The site on this WYL domain-containing protein from Desulfonatronum thiosulfatophilum posed a problem of mixed chemistry. Leucines and phenylalanines offered a greasy surface, but charged side chains and exposed loop backbone lay alongside, and a binder had to cover the first without stranding the others.

Target sequence: MERSLGRLMAKLEACFPEGTLNKLRKIQTLFVSSEKFSKDYSDKEEIIEDLLDAMLQQKVCVIRYHAHGEDQINKFMVEPLHFFEHQGGLYAYVQVPKHGKIITLAVARIIELTVTAQKFDYPEGFELMNTLPWLSGVTTEDPMLVRIRFTRDQARYVKERRWAAEQIIVEEDDGSIILEMRTSGLWEIARWVISWGSDAEVLEPSDLKISLETEINKMNKLCSE

Starting minibinder, 63 residues: GFNFESTTDLGIFALVKLMIESGIDPDSPRVRGLVDEELSPELQRRYSEMAPHWKEKFRRRAQ

Predicted structure:
């Protein structure tokens, strides 16, 4: 929760009836980040409102969702938990009642949403991550040790964020840093590293380094043709 | 529709909605005094755009 909004809400507690204080305090827990969006959500006003209500009242929703990379729209039930921002987009953590797993949904890909009368319990033991979704998402891959050197120019920006629940930053004499973390999702990590361009160098593992070299060679061929 | 520009906008919306449901005027002098005191200048602007919008929307829903 943004700090000034949190202070306002704390002072407003005296204005609210006793029976509504639990909802006021719950609002403070719904938002994992406070970042601005770079997407236009003007066509999602009612979907966002209904998701927020469902989170506050812990009600099951039925959604129609356009999964990434597919032409099909999937219809399924979700138990909405929290909003968060990622790369300028609005996302939600949800639990899928069918198999009990917690996944992330892009709000922009929700086509339709219906709030049902069915209530759900907040999942016991769920811990929020303030890291990238690929580090805390649903995966069957074993975590790997990833070591990445970042140039001096990017070191401050990298140090300002937590990329994994367990990470270590090693500062080098030349102002560069080495980020060490255990994470999964080889392809997601490779894409993330590429997003830094020449400011990021993979030191470990060798599988990641090889995957990056392969992709960079393909990109170089496209630029040369 | 209204364009939410941040997760903080969603927090402000949830707060305004709860005020209205609880019989609290989000534009009353007491509430505006606290908003002006506590919120950052940018969020004061967002609150001023958002509160009248949702008050009218919820008024229409009530009748």
């Amino acid at each position: 929760m943004e700090r000034s909004l949190g202070r306002l809400m704390a002072k407003l507690e005296a204005c609210f009836p006793e029976g509504t204080l639990n909802k006021l305090r719950k609002i403070q827990t719904l938002f994992v980040s406070s970042e601005k969006f770079s997407k236009d959500y003007s066509d999602k006003e009612e979907i966002i409102e209904d998701l927020l209500d469902a989170m506050l009242q812990q009600k099951v929703c039925v959604i129609r969702y356009h999964a990434h990379g597919e032409d099909q729209i999937n219809k399924f039930m979700v138990e909405p938990l929290h909003f968060f921002e990622h790369q300028g987009g609005l996302y939600a953590y949800v639990q899928v009642p069918k198999h009990g797993k917690i996944i992330t949904l892009a709000v922009a890909r929700i086509i339709e949403l219906t709030v049902t009368a069915q209530k759900f319990d907040y999942p016991e033991g769920f811990e929020l991550m303030n890291t990238l979704p690929w580090l805390s998402g649903v995966t069957t891959e074993d975590p790997m040790l990833v070591r990445i050197r970042f140039t001096r120019d990017q070191a401050r920006y990298v140090k300002e964020r937590r990329w994994a629940a367990e990470q270590i930053i090693v500062e080098e004499d030349d102002g560069s840093i080495i980020l060490e973390m255990r994470t999964s999702g080889l392809w997601e990590i490779a894409r993330w590293v590429i997003s830094w361009g020449s400011d990021a160098e993979v030191l470990e593992p060798s599988d990641l380094k090889i995957s990056l070299e392969t992709e960079i060679n393909k990109m170089n061929k496209l630029c040369s043709e | 529709g209204f364009n939410f520009e941040s997760t903080t906008d969603l927090g402000i919306f949830a707060l305004v909605k709860l005020m209205i449901e609880s019989g609290i005027d989000p534009d009353s002098p007491r509430v505006r005094g606290l908003v002006d005191e506590e919120l950052s200048p940018e969020l004061q602007r967002r609150y001023s755009e958002m509160a009248p919008h949702w008050k009218e929307k919820f008024r229409r829903r009530a009748q």

The structures and every gain or loss in binding came from computation, and none was checked by experiment. Each mutant was built on, and compared with, the best design up to that point, called the incumbent. Mutated positions all refer to the binder.

## Mutant 1

L to Y at position 15 was predicted to be neutral. In the binder's first helix, leucine had touched target L8, M9, L12 and F16. Tyrosine kept M9 and exchanged the rest for M1, L5, L24 and I27, apparently trading one hydrophobic patch for another. The starting design remained the incumbent.

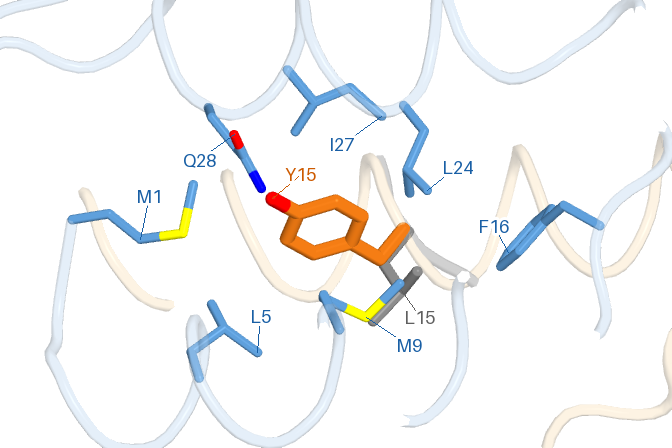
L to Y at position 15 near target M9, F16, L24 and I27, with the old side chain gray, the new one orange and target residues blue. Only one of the repeated predictions is pictured each time, with dashes for its possible hydrogen bonds; the description keeps to bonds found in a majority of the models.

## Mutant 2

E to N at position 5, with M to L at position 19, came out ahead in the prediction. Loop residue 5 kept its backbone hydrogen bond to target F37, and helix residue 19 still rested on target F16. Elsewhere, binder K17 gained a salt bridge to target E49. Neither mutation could be credited alone, and both were carried forward.

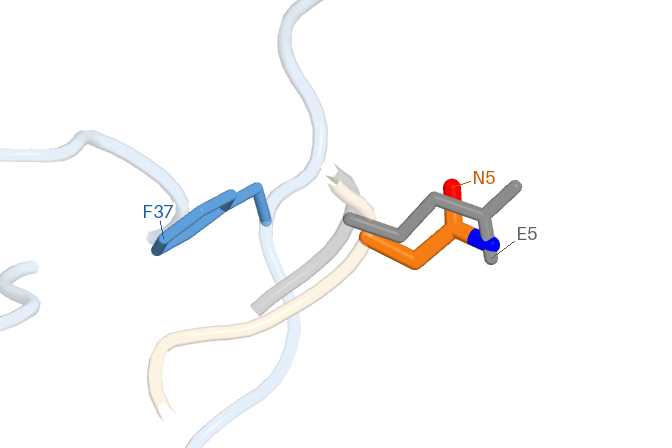
E to N at position 5, beside target F37.

## Mutant 3

L to I at position 10 was predicted to be beneficial. This first-helix residue kept target F31, F83 and L90 and added F37, I48 and L52. Isoleucine branches closer to the backbone than leucine, a shape that may have suited this hydrophobic pocket better. The mutant became the incumbent.

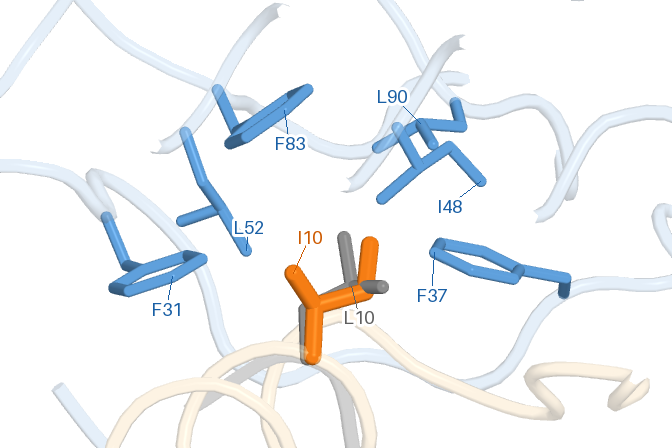
L to I at position 10, among target F31, F37, I48, L52, F83 and L90.

## Mutant 4

With L to I at position 18, predicted affinity was far lower. Farther along the first helix, isoleucine retained target K23, L24 and I27 but lost L21. Leucine's branched tip may have fitted this surface better, although one lost contact hardly explained so large a drop. L18 stayed.

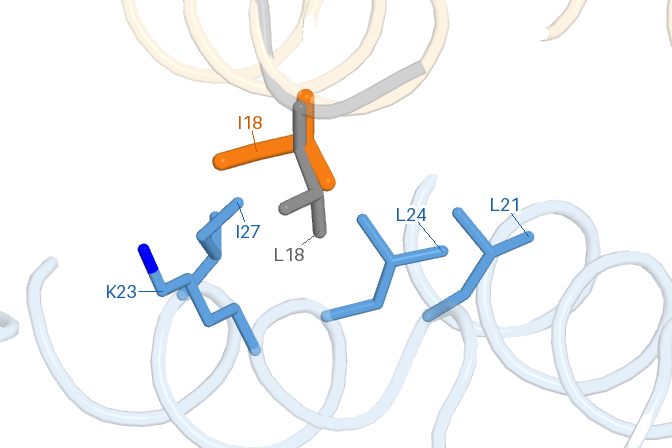
L to I at position 18, with target L21, K23, L24 and I27.

## Mutant 5

L to E at position 39 was predicted to be strongly deleterious. From the loop after the binder's second helix, leucine had lain against target S4 and L8, whereas glutamate found no lasting partner. A carboxylate is costly to remove from water and probably could not replace that nonpolar cover. The mutation was dropped.

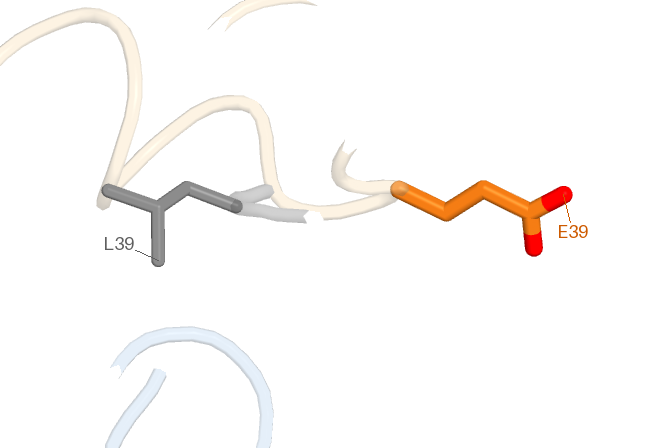
L to E at position 39, with the old binder overlaid on the new pose and no target residue near enough to draw.

## Mutant 6

N to E at position 5, G to A at position 11 and S to N at position 22 together gave higher predicted affinity. Residue 5 kept its backbone bond to target F37. In the first helix, G11 and S22 had only grazed the target. Alanine now met target M1 and F31, while asparagine lay against target F16 and P17 and hydrogen-bonded to T20.

Filling a small gap and adding a polar partner were both plausible gains, but their shares could not be separated. All three mutations entered the incumbent.

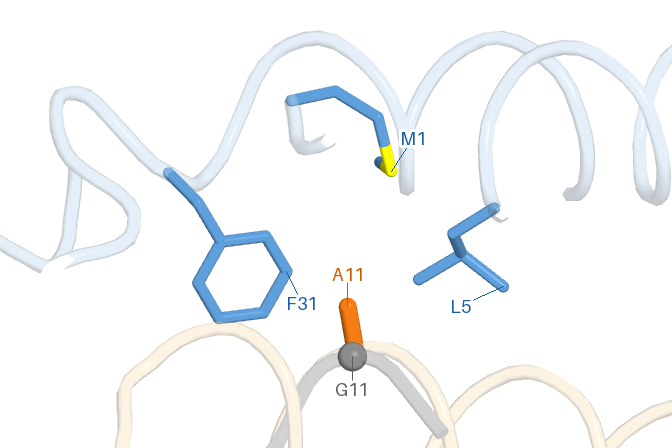
G to A at position 11, near target M1, L5 and F31.

## Mutant 7

I to L at position 10, with Q to K at position 44, came out behind in the prediction. Leucine kept the pocket partners of isoleucine and added target F37, which I10 no longer touched in this incumbent. Residue 44, in the third helix, had no regular target contact in either form. The contacts at these positions did not explain the loss, and neither mutation was kept.

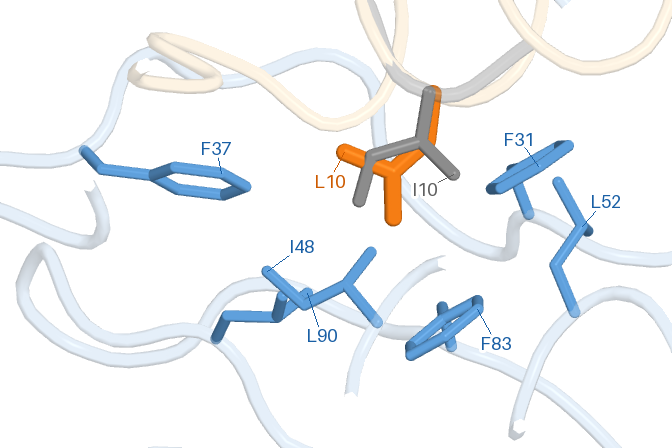
I to L at position 10, surrounded by target F31, F37, I48, F83 and L90.

## Mutant 8

N to H at position 3, with Y to F at position 47, left predicted affinity about level. In the binder's opening loop, asparagine had touched target D40 and S42 and hydrogen-bonded to the backbone of Y41 and S42. Histidine merely brushed D40 and S42, and third-helix residue 47 stayed off the interface. Why the lost bonds carried no apparent cost was unclear. The incumbent stood.

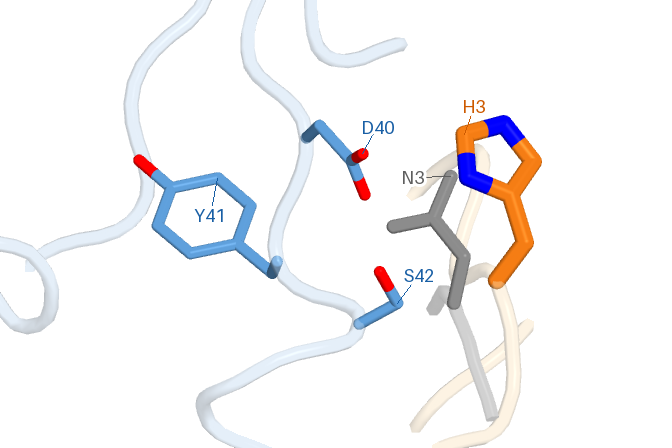
N to H at position 3, beside target D40, Y41 and S42.

## Mutant 9

N to H at position 3, on its own, was predicted to be strongly deleterious. Histidine touched target S42 but made neither backbone hydrogen bond, and neighboring binder F2 lost its hold on target E45. The compact amide probably fitted this loop better than a ring, though mutant 8 had lost the same bonds without penalty, so they could not be the whole explanation. N3 was retained.

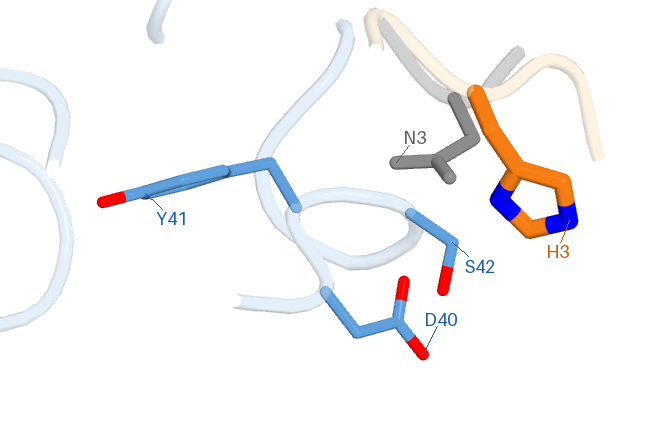
N to H at position 3, with the target loop residues D40, Y41 and S42.

## Mutant 10

N to H at position 3, paired with K to Q at position 55, fell far behind in the prediction. Histidine again kept only its contact with target S42, and third-helix residue 55 had no stable target partner before or after. The result resembled that of histidine alone, suggesting that position 3 was responsible. Both mutations were discarded.

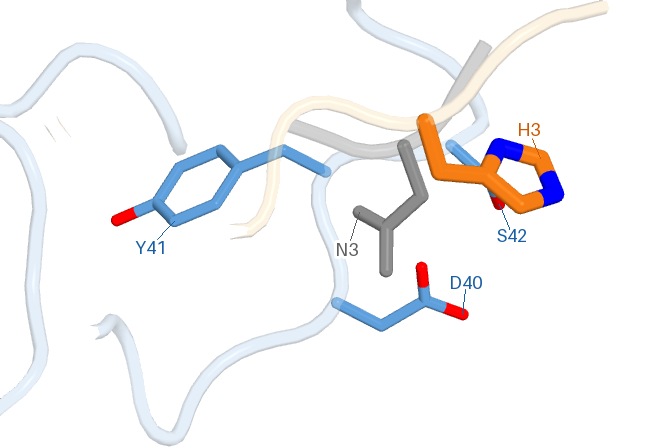
N to H at position 3, shown against target D40, Y41 and S42.

## Mutant 11

For I to L at position 10 with E to Q at position 49, predicted affinity was lower. Leucine again added target F37 to its pocket contacts, while binder L15 lost target M9 and F16. Binder residue 49, in the third helix, did not engage the target with or without its charge. The incumbent was unchanged.

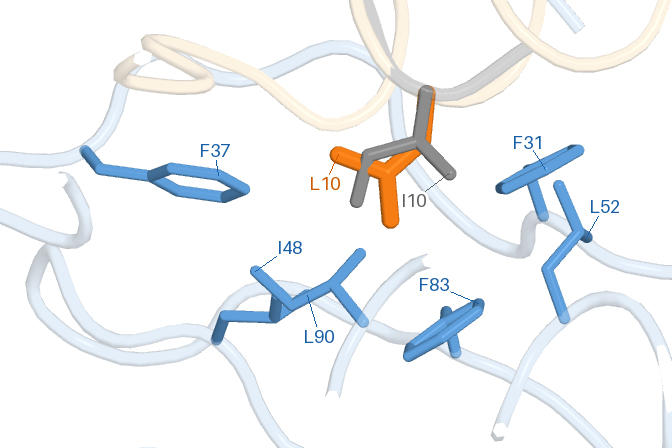
I to L at position 10, near target F31, F37, I48, F83 and L90.

## Mutant 12

E to R at position 5 was predicted to be neutral. The backbone hydrogen bond to target F37 survived the charge reversal, as might be expected of a contact that does not use the side chain. E5 stayed.

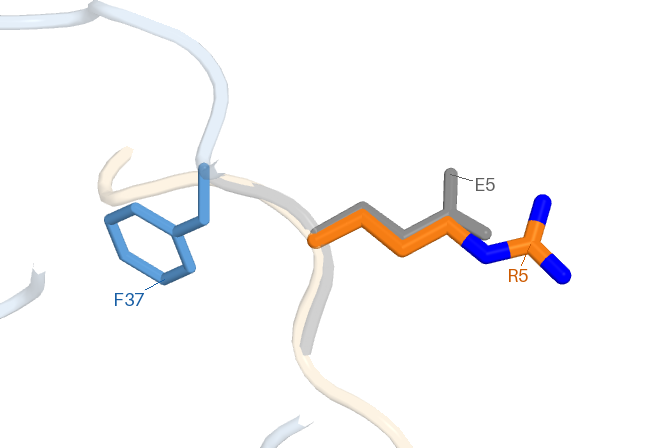
E to R at position 5, next to target F37.

## Mutant 13

I to L at position 10, Q to K at position 44 and Y to F at position 47 were jointly predicted to be strongly deleterious. Residue 10 still touched target F31, I48, F83 and L90, and the other two remained off the interface. Binder L15 lost target L8, and binder K17 lost its bridge to target E49. The drop exceeded that of mutant 7, yet F47 had been tolerated in mutant 8, so no single cause was evident. None was carried forward.

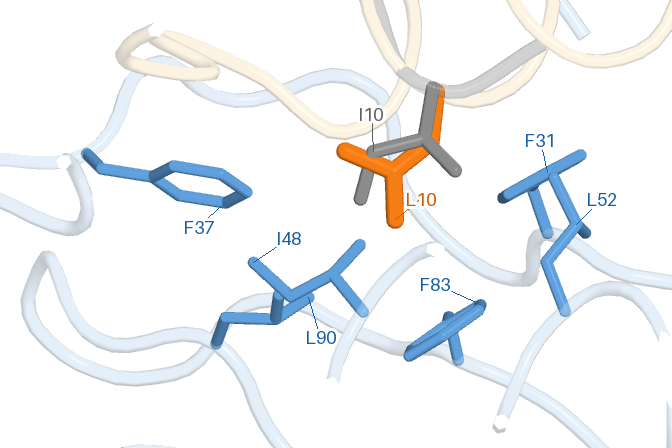
I to L at position 10, among target F31, I48, F83 and L90.

## Mutant 14

E to Q at position 5, with F to L at position 13, came out roughly even in the prediction. Glutamine preserved the backbone bond to target F37. In the first helix, leucine lay against target E49 and L52 as phenylalanine had, suggesting that an aromatic ring was not essential there. The incumbent remained.

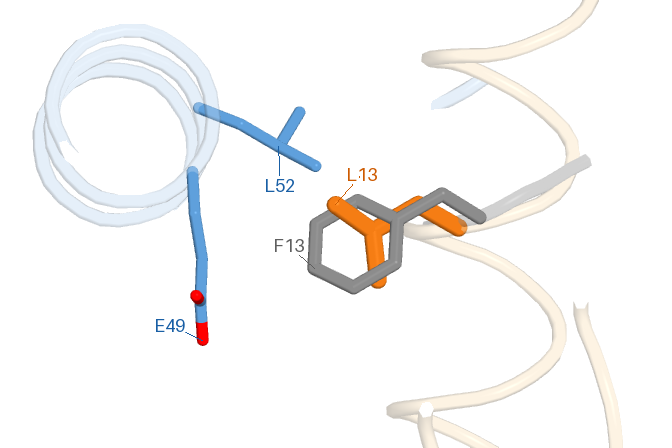
F to L at position 13, beside target E49 and L52.

## Mutant 15

I to L at position 10, alone, was predicted to be deleterious. Leucine added target F37, but binder T7 lost target F31 and binder L15 lost target M9 and F16. This mirrored mutant 3 and isolated the preference for isoleucine. Since leucine had no fewer partners here, the difference probably lay in how each shape seated the helix. I10 was kept.

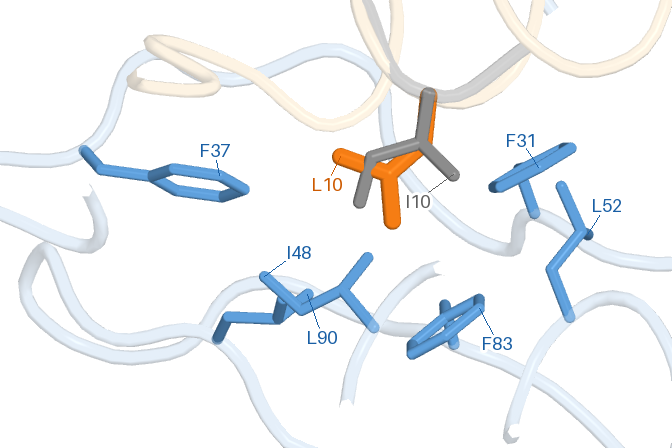
I to L at position 10, with target F31, F37, I48, L52, F83 and L90.

## Mutant 16

G to S at position 33 made little difference to predicted affinity. Neither residue made sustained contact with the target from this spot in the second helix, so the added hydroxyl presumably had little to act on. The mutation was not adopted.

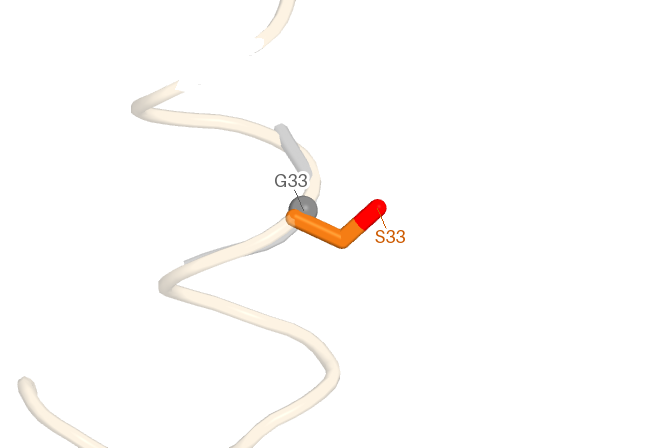
G to S at position 33, with no target residue close enough to be shown.

## Mutant 17

With A to Y at position 11, L to F at position 15 and V to F at position 35, predicted affinity was far lower. Y11 added target L5, M9, I27 and Q28. F15 traded target L8 and F16 for L24, and F35, in the second helix, added target L12 to L8. Meanwhile binder T7 lost target F31 and F84. Three new rings may have crowded the interface, but none could be blamed individually, and tyrosine alone had been tolerated at position 15. All three were rejected.

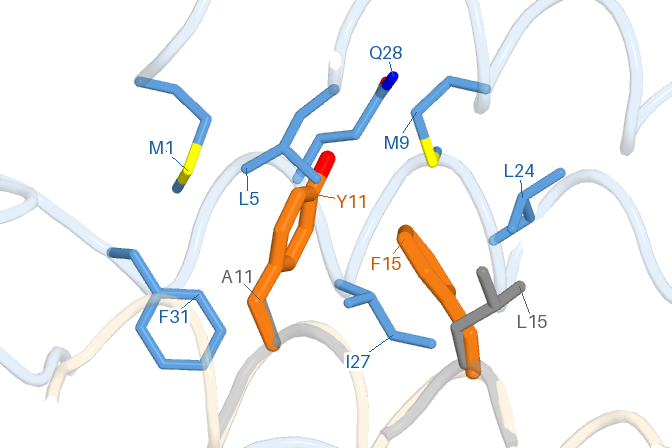
A to Y at position 11 and L to F at position 15, near target M1, L5, M9, L24, I27, Q28 and F31.

## The final design

Mutant 6 was the best design overall, with a confidently modelled interface and predicted affinity far above the starting design's. It differed from the start by I10, A11, L19 and N22, position 5 having returned to E.

Final sequence: GFNFESTTDIAIFALVKLLIENGIDPDSPRVRGLVDEELSPELQRRYSEMAPHWKEKFRRRAQ

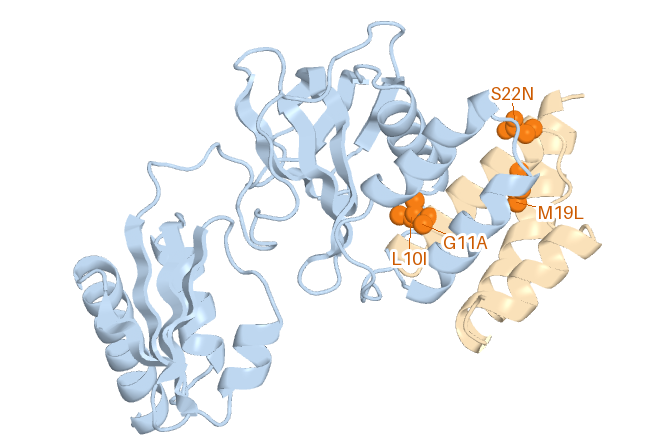
The final complex, with the target pale blue, the binder pale orange and side chains that differ from the start as orange spheres.

## What the target wanted

The predictions favored a hydrophobic first helix with closely matched shapes: isoleucine at position 10 against target F31, I48, F83 and L90, and leucine at 18 against target K23 and L24. Binder L15 and L39 covered the target helix around L8. Alanine at 11, leucine at 19 and asparagine at 22 belonged to the best design, though each arrived with other mutations.

Around this core, the predictions favored asparagine at position 3, bonded to the backbone of target Y41 and S42, while position 5 accepted varied side chains. Binder K17, K57 and R61 paired with the target's acidic patch around E49, and binder E38 with target R7 and K11, although these residues were never mutated.

The changes to avoid, by prediction, were swapping leucine and isoleucine at 10 or 18, glutamate at 39, histidine at 3 (tolerated only alongside F47), and aromatic rings at 11, 15 and 35 together. Touching more target residues did not reliably raise predicted affinity.